# A nanobody against shikimate kinase: learning a binding site mutation by mutation

The target is shikimate kinase from Candidatus Lambdaproteobacteria, an enzyme that phosphorylates shikimate on the route to aromatic amino acids. The binder is a nanobody, a single antibody domain that reaches its target mainly through three loops, CDR1 to CDR3.

The site poses a mixed chemical problem. Greasy side chains lie among charged ones, mostly basic with an acid close by, so a binder side chain that suits one neighbor may offend the next. The question at every position is which property matters most there: size, polarity, charge or an aromatic ring.

Structures and binding changes alike are computed here, and no measurement has confirmed them. Each step mutates the parent sequence, meaning the best design so far, and mutations carry forward only when the new version is predicted to bind better.

Target sequence: MNVVLVGFMASGKSSVGKRVARRLGYSFLDTDHFIEAELGCTISEIFAIQGEPYFRMLETRLLQNLPRLENHVIATGGGIVTTPGNMELLKRIGVVVFLNAEREDIISRLERDTRRPMVQGGDLRERVTTLLDKRLPLYREADVIVNTAGCSVNQTASEVLRQVARRLPELPLHATSRGARTRRGTRTDAAAPAESP

Starting nanobody sequence: QVQLVESGGGLVQPGGSLRLSCAASGFTQHDYVDSWVRQAPGEGFEWVSSIGKDNITFDGDSAKGRFTTSRDDAKNTLYLQMSNLQPEDTGVYYCATHDPSGYLYDLASWGQGTQVTVSS

Backbone model:
Amino acid sequence: MNVVLVGFMASGKSSVGKRVARRLGYSFLDTDHFIEAELGCTISEIFAIQGEPYFRMLETRLLQNLPRLENHVIATGGGIVTTPGNMELLKRIGVVVFLNAEREDIISRLERDTRRPMVQGGDLRERVTTLLDKRLPLYREADVIVNTAGCSVNQTASEVLRQVARRLPELPLHATSRGARTRRGTRTDAAAPAESP
Amino acid sequence: QVQLVESGGGLVQPGGSLRLSCAASGFTQHDYVDSWVRQAPGEGFEWVSSIGKDNITFDGDSAKGRFTTSRDDAKNTLYLQMSNLQPEDTGVYYCATHDPSGYLYDLASWGQGTQVTVSS
Repeated sequence: MNVVLVGFMASGKSSVGKRVARRLGYSFLDTDHFIEAELGCTISEIFAIQGEPYFRMLETRLLQNLPRLENHVIATGGGIVTTPGNMELLKRIGVVVFLNAEREDIISRLERDTRRPMVQGGDLRERVTTLLDKRLPLYREADVIVNTAGCSVNQTASEVLRQVARRLPELPLHATSRGARTRRGTRTDAAAPAESP
Repeated sequence: QVQLVESGGGLVQPGGSLRLSCAASGFTQHDYVDSWVRQAPGEGFEWVSSIGKDNITFDGDSAKGRFTTSRDDAKNTLYLQMSNLQPEDTGVYYCATHDPSGYLYDLASWGQGTQVTVSS
């Protein structure tokens, strides 16, 4: 069985996903990083060279190959749900969890990210609000919704585990408690390129 | 302001040819990454090809050897020349365009699509 995380960029999917994976004894996969490794270039480079529709095709092809995975937590790109049919593919892969971050938290994280280009031709707040509002109905089709407001990464991971355990009663009960030490999984550098939009 | 209008679709017999056009307005299409995308009945989107800076093209598996993507800068128009069409090529063909500047949330804009039907 797998756990799949969906949600807007900067909603904590990778950080929470790694914590959930450690506590379950599962492997962790980030779809954006997987695609980057396969092509040898960043998401921004893929968009700039081959375009967004090409990237969305790569996402769908990846999802079509993932049903053979077991015991994975899979963090997905923010736009993966926008491609018709992808939510159904995600649900075949595992339990789909929407990490519902507040708009203000998303904006704050994006504003502080010095590795992303400055937004040109528009207000970051307006762009985030428009895109998030458009996508929110798609995210809400997930099996589980976890609100992240006022929660640390560890608290959010605990809530994900609690909700997933209710759907997967065969999971070990000890997986819902605090796991091994987290210091090695708490890298704070944001060297990775921006998440896919 | 960005507008894309596809045309040139229609009914064609297997082995036939069609030329699709995508007229752009509100931007200079040559400066963007433009794509052809298709959707067969009851299926998801399939990337067909892209054309980017300096008119460098990238072809999907369905396009290699049969389809040619080009742009006419004077007309601000993207083309897809399709040859040796087969029933599997049936679908709605869209053009899409993306500003390659790397700006946050500058996602592709799409046209309305043009129907291609390959049937005997």

Numbering runs sequentially along each chain. In the starting model, the binder's CDR1 and framework lean on the target around Pro53, CDR2 sits over Gln50, and CDR3 spans the rest, from Phe47 and Glu52 to Arg127 and Leu131.

## Step 1: Tyr103 to Val, Tyr105 to Glu, Leu107 to Tyr

Together, these three CDR3 mutations in the binder are expected to lower affinity for the target by a wide margin. In the parent sequence, Tyr105 covers the target's Met9, Leu110, Leu124 and Arg127, Leu107 rests against Glu52, Leu131 and Pro197, and Tyr103 only grazes Met118. The model finds no trustworthy placement for the variant, so there are no new contacts to compare. A charged Glu105 probably suits the greasy part of that patch poorly, but the three changes cannot be separated. The parent sequence stays.

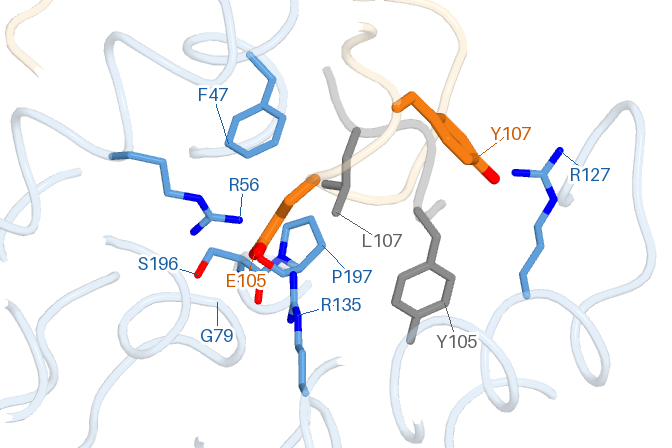
Tyr105 to Glu and Leu107 to Tyr laid onto the parent's pose, near target residues Phe47, Arg127 and Arg135, with the old side chains gray, the new ones orange and the target's residues blue. Only one of the repeated predictions is pictured each time, with dashes for its possible hydrogen bonds; a bond that most other predictions lack is treated as absent in the text.

## Step 2: Ser35 to Phe, Tyr105 to Val

This variant is built from the parent sequence with one mutation in CDR1 and one in CDR3. Toward the target, it is predicted to be by far the weaker binder. Ser35 is a small residue against the target's Pro53, while Tyr105 still covers Met9, Leu110, Leu124 and Arg127. Neither replacement gets a reliable position in the model. Val is greasy but much smaller than Tyr and has no ring, so it would likely cover less of that patch; how much Phe35 contributes is unclear. Neither mutation is kept.

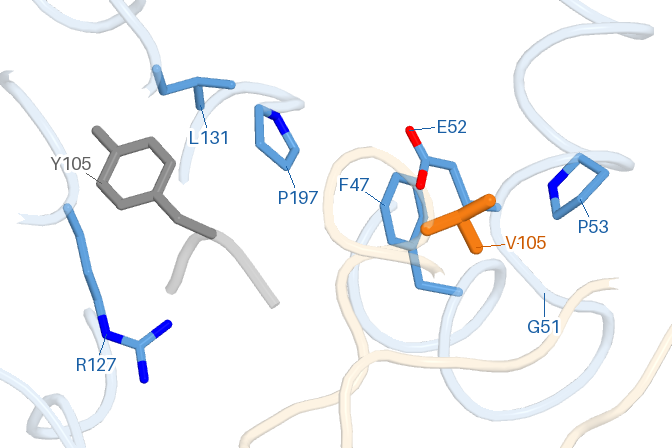
Tyr105 to Val laid onto the parent's pose, with target residues including Pro53, Arg127, Leu131 and Pro197.

## Step 3: Ser35 to Gly, Tyr103 to Leu, Leu107 to Trp

Status of this triple mutation: predicted affinity sharply diminished versus the parent sequence. Ser35 touches the target's Pro53, Tyr103 grazes Met118, and Leu107 sits among Glu52, Leu131 and Pro197. Once more the modelled complex is too uncertain to show what the new side chains do. Trp107 is much bulkier than Leu and may not fit the same space, though the combination hides which change matters. The design goes forward unchanged.

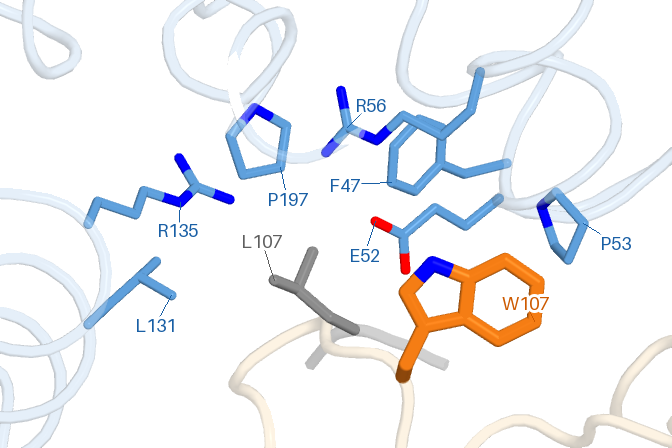
Leu107 to Trp laid onto the parent's pose, with target residues including Glu52, Leu131, Arg135 and Pro197.

## Step 4: Gly102 to Trp, Tyr105 to Trp

The binding of this double CDR3 variant is predicted to underperform the parent sequence by a large margin. Gly102 has no steady contact with the target, whereas Tyr105 lies on Met9, Leu110, Leu124 and Arg127. Trp keeps an aromatic ring at 105, so aromaticity alone does not appear to be enough. Two added bulky groups may crowd the loop, but without a dependable pose this remains a guess. Both positions revert.

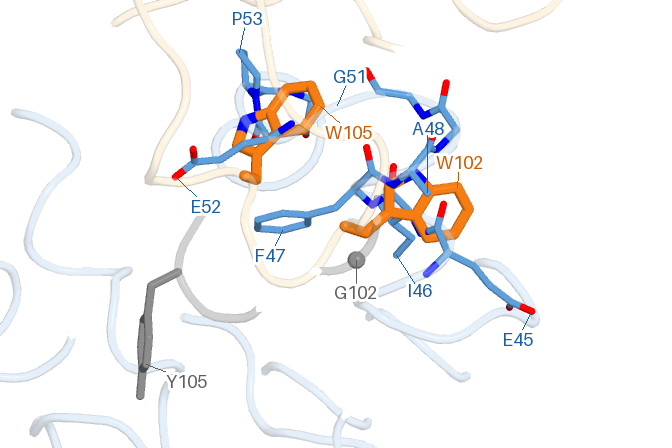
Tyr105 to Trp and Gly102 to Trp laid onto the parent's pose, with target residues including Phe47, Gln50, Glu52 and Pro53.

## Step 5: Ser50 to Phe

This single CDR2 mutation in the binder is expected to lower affinity for the target greatly. The side chain of the binder's Ser50 hydrogen-bonds to the backbone of the target's Gln50 and also packs against that residue. Phe is far larger and its side chain cannot make such a hydrogen bond, which plausibly explains the loss. Because nothing else changes, the predicted penalty belongs to this mutation. Ser50 remains.

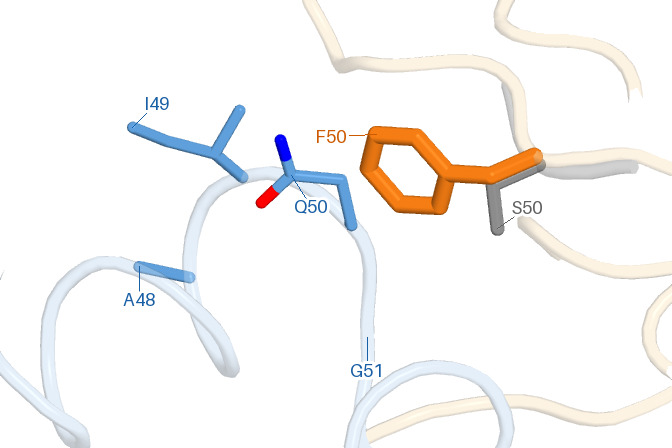
Ser50 to Phe laid onto the parent's pose, with target residues Ala48, Ile49, Gln50 and Gly51.

## Step 6: Ser35 to Leu

The variant is built from the parent sequence by this CDR1 mutation alone. Toward the target, it is predicted to be much the weaker binder. Ser35 is in contact with the target's Pro53, a greasy residue that might seem to welcome Leu. Yet the model loses its confident placement, perhaps because the spot has little room for a larger side chain. Ser35 is retained.

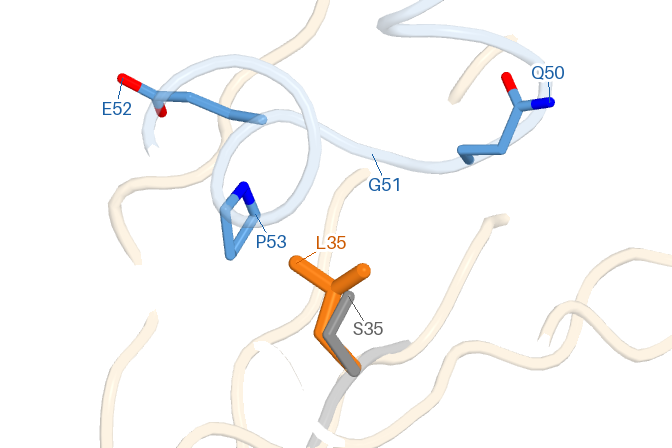
Ser35 to Leu laid onto the parent's pose, with target residues Gln50, Gly51, Glu52 and Pro53.

## Step 7: Ser35 to Tyr

Status of this mutation: predicted affinity greatly diminished versus the parent sequence. The old contact is again the small one between the binder's Ser35 and the target's Pro53, and again no believable new arrangement emerges. Tyr restores the hydroxyl group that Leu lacks, but it is also large, so size is the likelier obstacle. The parent sequence is still the one to build on.

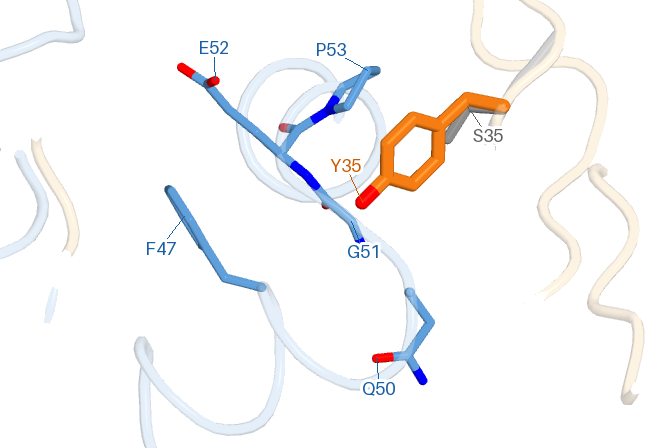
Ser35 to Tyr laid onto the parent's pose, with target residues including Phe47, Gln50 and Pro53.

## Step 8: Ala96 to Val, Pro100 to Met, Tyr103 to Phe

With these three CDR3 mutations, the variant's binding to the target is predicted to fall far short of the parent sequence. Ala96 just brushes the target's Pro53, Pro100 packs against Ala48, and Tyr103 grazes Met118. None of these is a major contact, so the contacts do not explain so large a drop. One possibility is that replacing the rigid Pro100 with flexible Met loosens the loop, but no variant here isolates it. All three changes are dropped.

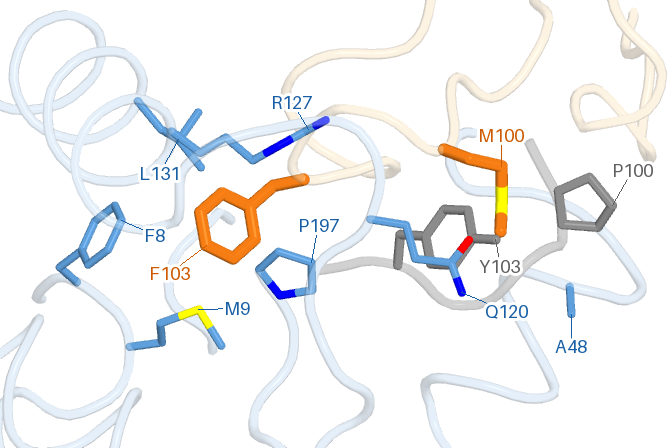
Tyr103 to Phe and Pro100 to Met laid onto the parent's pose, with target residues including Met9, Ala48, Arg127 and Leu131.

## Step 9: Val33 to Tyr, Phe58 to Asn, Leu107 to Trp

These mutations, one in each CDR, are together expected to lower the binder's affinity for the target substantially. Val33 packs on the target's Gln50 and Gly51, Phe58 on Ile49 and Gln50, and Leu107 on Glu52, Leu131 and Pro197. All three contacts are disturbed at once, and the model cannot settle the complex. Bulk at 33 and 107 may be part of the trouble, but the blame cannot be divided. Nothing carries forward.

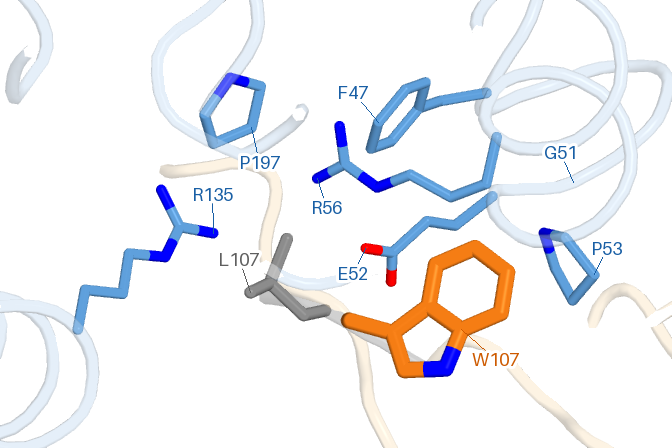
Leu107 to Trp laid onto the parent's pose, with target residues including Glu52, Pro53, Arg135 and Pro197.

## Step 10: His30 to Ser, Asp34 to Asn, Leu104 to Tyr

This variant is built from the parent sequence with two CDR1 mutations and one in CDR3. Toward the target, it is predicted to be a far weaker binder. His30 and Asp34 have no steady contact with the target, and Leu104 only skims Val119. There is little here to lose directly, so the contacts leave the result unexplained. The parent sequence stands.

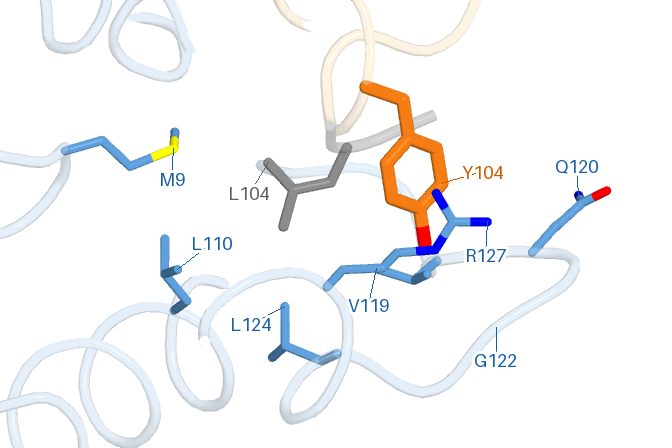
Leu104 to Tyr laid onto the parent's pose, with target residues including Met9, Leu110, Val119 and Arg127.

## Step 11: His98 to Gln, Leu104 to Tyr

Status of this CDR3 pair: predicted affinity greatly improved over the parent sequence. His98 had packed on the target's Phe47; Gln98 now packs on Gly51, and its side chain hydrogen-bonds to the backbone of Glu52. Leu104 had only skimmed Val119, while Tyr104 packs on Met9 and Leu110. The larger aromatic side chain probably covers more greasy surface. Since Leu104 to Tyr also appears in the failed previous step, its effect seems to depend on what accompanies it, and the credit here is shared. Both mutations join the parent sequence.

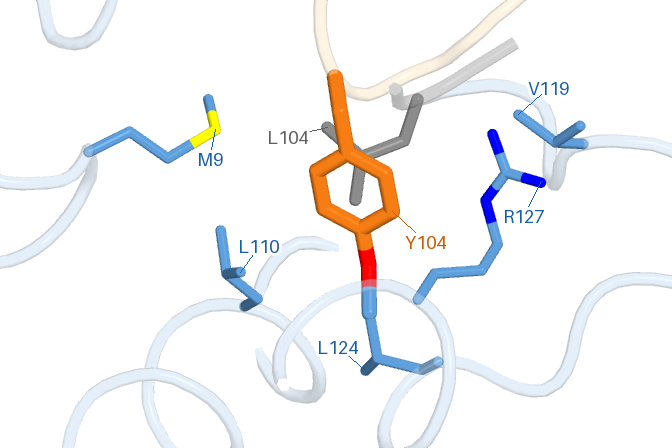
Leu104 to Tyr with target residues Met9, Leu110, Val119, Leu124 and Arg127.

## Step 12: Val33 to Ile, Gln98 to Leu, Tyr103 to Glu

The binding of this triple variant is predicted to underperform the new parent sequence heavily. Val33 now packs on the target's Ile49 and Gln50, Gln98 holds its hydrogen bond to the backbone of Glu52, and Tyr103 packs on Arg116. Leu98 cannot make that hydrogen bond with its side chain, a likely contributor. Glu103 could in principle attract Arg116, but no confident pose supports this. The parent sequence keeps Val33, Gln98 and Tyr103.

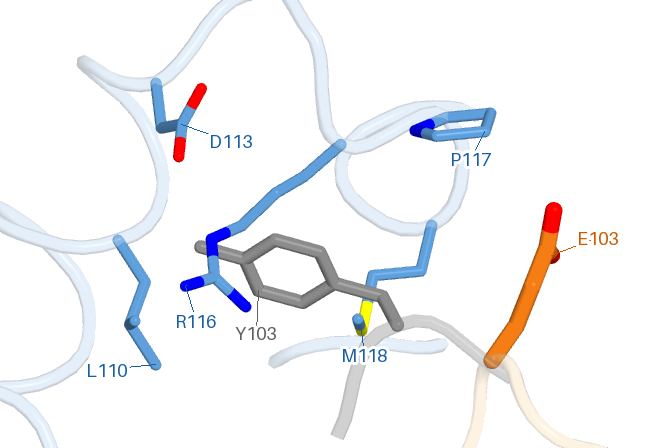
Tyr103 to Glu with target residues Leu110, Asp113, Arg116, Pro117 and Met118.

## Step 13: Ser101 to Gly, Tyr103 to Glu, Ala108 to Leu

Together, these CDR3 mutations in the binder are expected to lower affinity for the target by a large amount. Ser101 makes no steady contact, Tyr103 packs on the target's Arg116, and Ala108 hydrogen-bonds to Glu52 through its backbone. A larger side chain at 108 may disturb that close approach, even though the backbone itself remains. The model offers no reliable view of the outcome, and the effects cannot be separated. The design is unchanged.

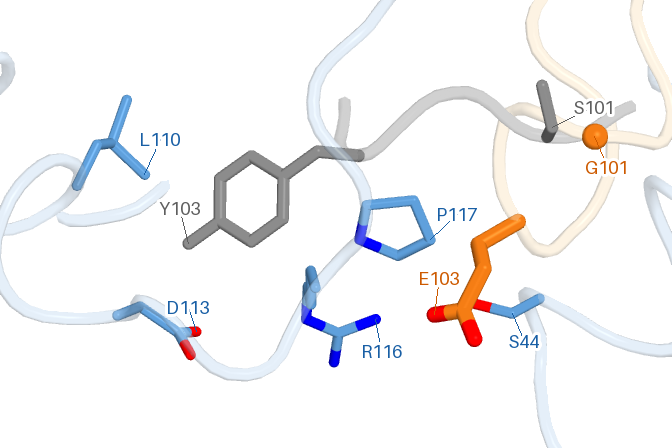
Tyr103 to Glu and Ser101 to Gly laid onto the parent's pose, with target residues including Ser44, Asp113, Arg116 and Pro117.

## Step 14: Leu107 to Glu

The variant is built from the parent sequence by this one CDR3 mutation. Toward the target, it is predicted to be clearly the stronger binder. Leu107 had packed on Glu52 and Leu131. Glu107 still packs on Leu131 and forms salt bridges with the target's Lys134 and Arg135, which likely outweigh the cost of sitting near the like-charged Glu52. Elsewhere, the binder's Tyr103 gains contacts with Ser44, Phe47 and Pro197. As a lone mutation, it earns the predicted gain, and Glu107 carries forward.

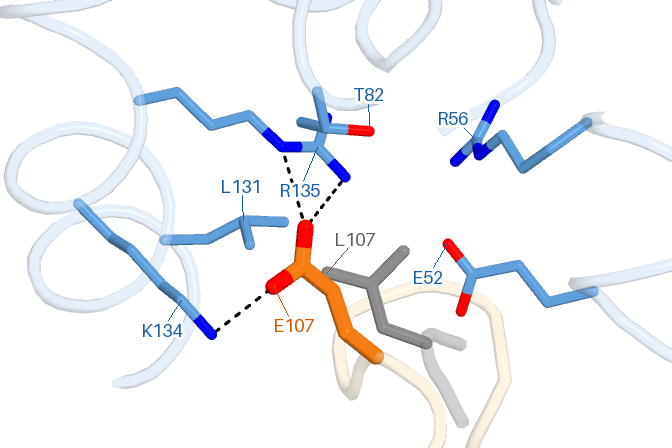
Leu107 to Glu with target residues including Glu52, Leu131, Lys134 and Arg135.

## Step 15: Tyr103 to Arg, Tyr104 to Phe

Status of this CDR3 pair: predicted affinity plainly diminished versus the parent sequence. Tyr103 had packed on the target's Ser44, Phe47, Pro117 and Pro197; Arg103 instead lies against Arg127, a like charge. Tyr104 had packed on Met9, Arg116 and Pro117 and hydrogen-bonded to Arg116; Phe104 merely brushes Phe47 and Pro197. Charge repulsion and the lost hydrogen bond both fit the decline, but their shares are unknown. Both tyrosines stay.

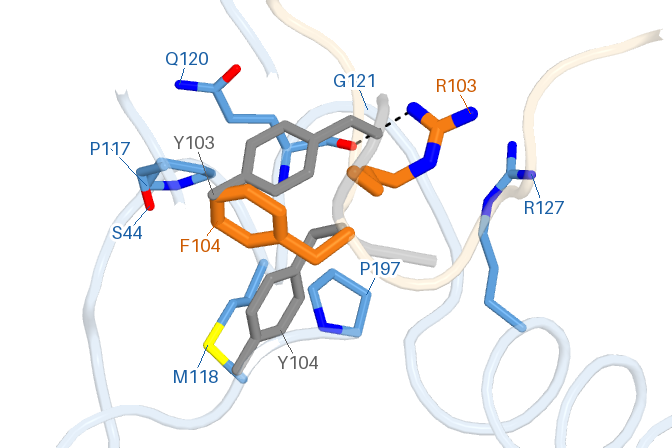
Tyr104 to Phe and Tyr103 to Arg with target residues including Ser44, Pro117, Arg127 and Pro197.

## Step 16: Phe58 to Asp, Gly102 to Phe, Asp106 to Glu

With one mutation in CDR2 and two in CDR3, the variant's binding to the target is predicted to outperform the parent sequence clearly. Phe58 had packed on Ile49 and Gln50; Asp58 gives up Ile49 but hydrogen-bonds to Gln50. Phe102 packs on Val119 and Arg127, where Gly102 had no steady contact. Glu106 keeps the salt bridge that Asp106 made with Arg127. Nearby, Trp47 trades Pro53 for Gln50, and Gln98 loses its hydrogen bond to the backbone of Glu52. New contacts at 58 and 102 may drive the gain, but the three mutations are not separated. All three carry forward.

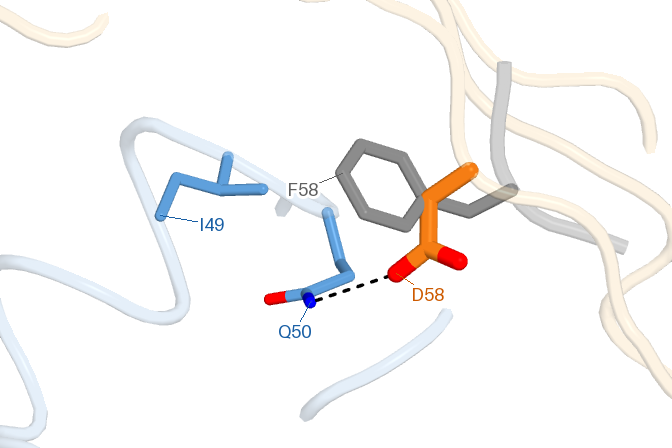
Phe58 to Asp with target residues Ile49 and Gln50.

## Step 17: Val33 to Tyr, Pro100 to Leu

This pair, one mutation in CDR1 and one in CDR3, is expected to lower the binder's affinity for the target drastically. Val33 packs on the target's Ala48 and Gly51, and Pro100 also packs on Ala48. Both replacements are larger and press toward the same small residue, so crowding is a reasonable suspicion. With no settled pose, it stays a suspicion. Val33 and Pro100 remain.

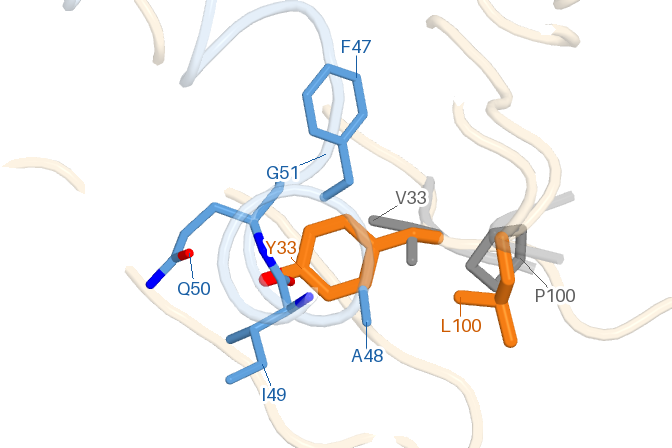
Val33 to Tyr and Pro100 to Leu laid onto the parent's pose, with target residues including Ala48, Gln50 and Gly51.

## Step 18: Tyr105 to Gly

The variant is built from the parent sequence by this CDR3 mutation alone. Toward the target, it is predicted to be plainly the weaker binder. Tyr105 packs on Met9, Val119, Leu124 and Arg127; Gly105, with no side chain to offer, has only faint contact with Met9, Leu131 and Pro197. Gln98 gains packing on Gly51 and Glu52, but Tyr103 loses Ser44 and Tyr104 loses Pro117. The missing ring is the likeliest cause. Tyr105 is kept.

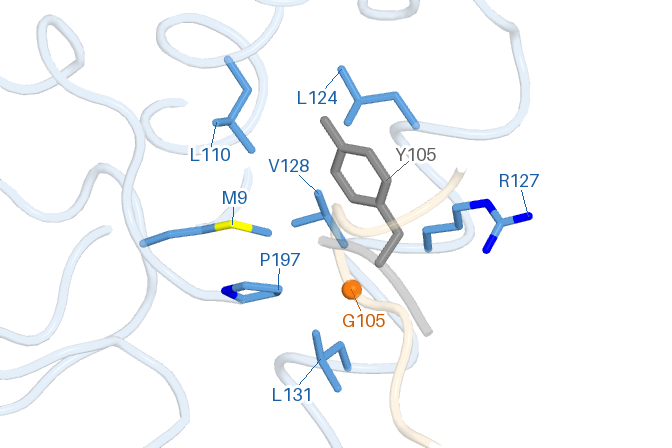
Tyr105 to Gly with target residues including Met9, Leu124, Arg127 and Leu131.

## The final design

The best design overall is the parent sequence left by Step 16. It carries Phe58 to Asp, His98 to Gln, Gly102 to Phe, Leu104 to Tyr, Asp106 to Glu and Leu107 to Glu, and it is predicted to bind far better than the starting nanobody, with a confident modelled interface.

Final nanobody sequence: QVQLVESGGGLVQPGGSLRLSCAASGFTQHDYVDSWVRQAPGEGFEWVSSIGKDNITDDGDSAKGRFTTSRDDAKNTLYLQMSNLQPEDTGVYYCATQDPSFYYYEEASWGQGTQVTVSS

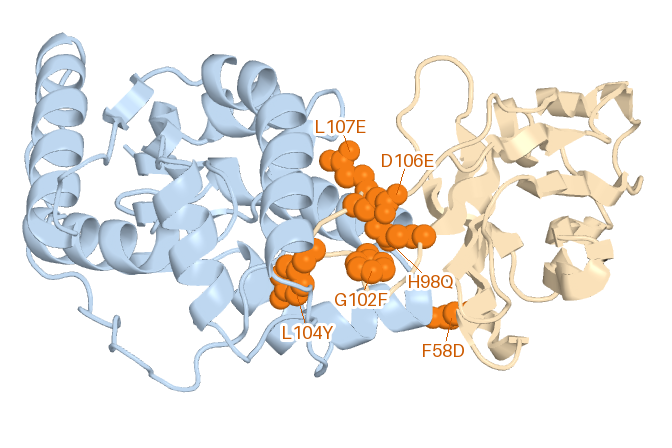
The whole final complex, with the target pale blue, the binder pale orange and the side chains that differ from the start shown as orange spheres.

## What this target wants from a binder

The predictions favor a CDR3 that combines aromatic cover with well-placed acids. Tyr105 is a central position: it lies over Met9, Val119, Leu124 and Arg127, and removing its side chain alone weakens predicted binding. Glu, Val and Trp also fare badly there, though always alongside other mutations. Tyr103 and Tyr104 extend the cover toward Phe47, Pro117 and Pro197, and Phe102 adds contact with Val119 and Arg127. Tyr looks preferable to Phe at 104, but that comparison came paired with Arg103.

Acids suit the basic side of the site. Glu107 has the clearest support, since it was tested alone and reaches Lys134 and Arg135. At 106, either Asp or Glu can pair with Arg127, and the advantage of Glu is not isolated. An added positive charge near Arg127 looks unwise.

Around Gln50 and Glu52, small and polar side chains look best. Ser50 should stay small and able to hydrogen-bond, and Asp58 and Gln98 are promising, although each arrived with partners. Ser35 should not be enlarged: Leu and Tyr each fail alone in the predictions. Val33, Pro100 and Ala108 are also best left alone, with less certainty, because their replacements were tested only in combination.

The broader lesson is to match each side chain to its immediate neighbors: rings over the greasy patch beside Arg127, acids toward the basic residues, and compact or polar groups where the binder sits close to Gln50 and Pro53.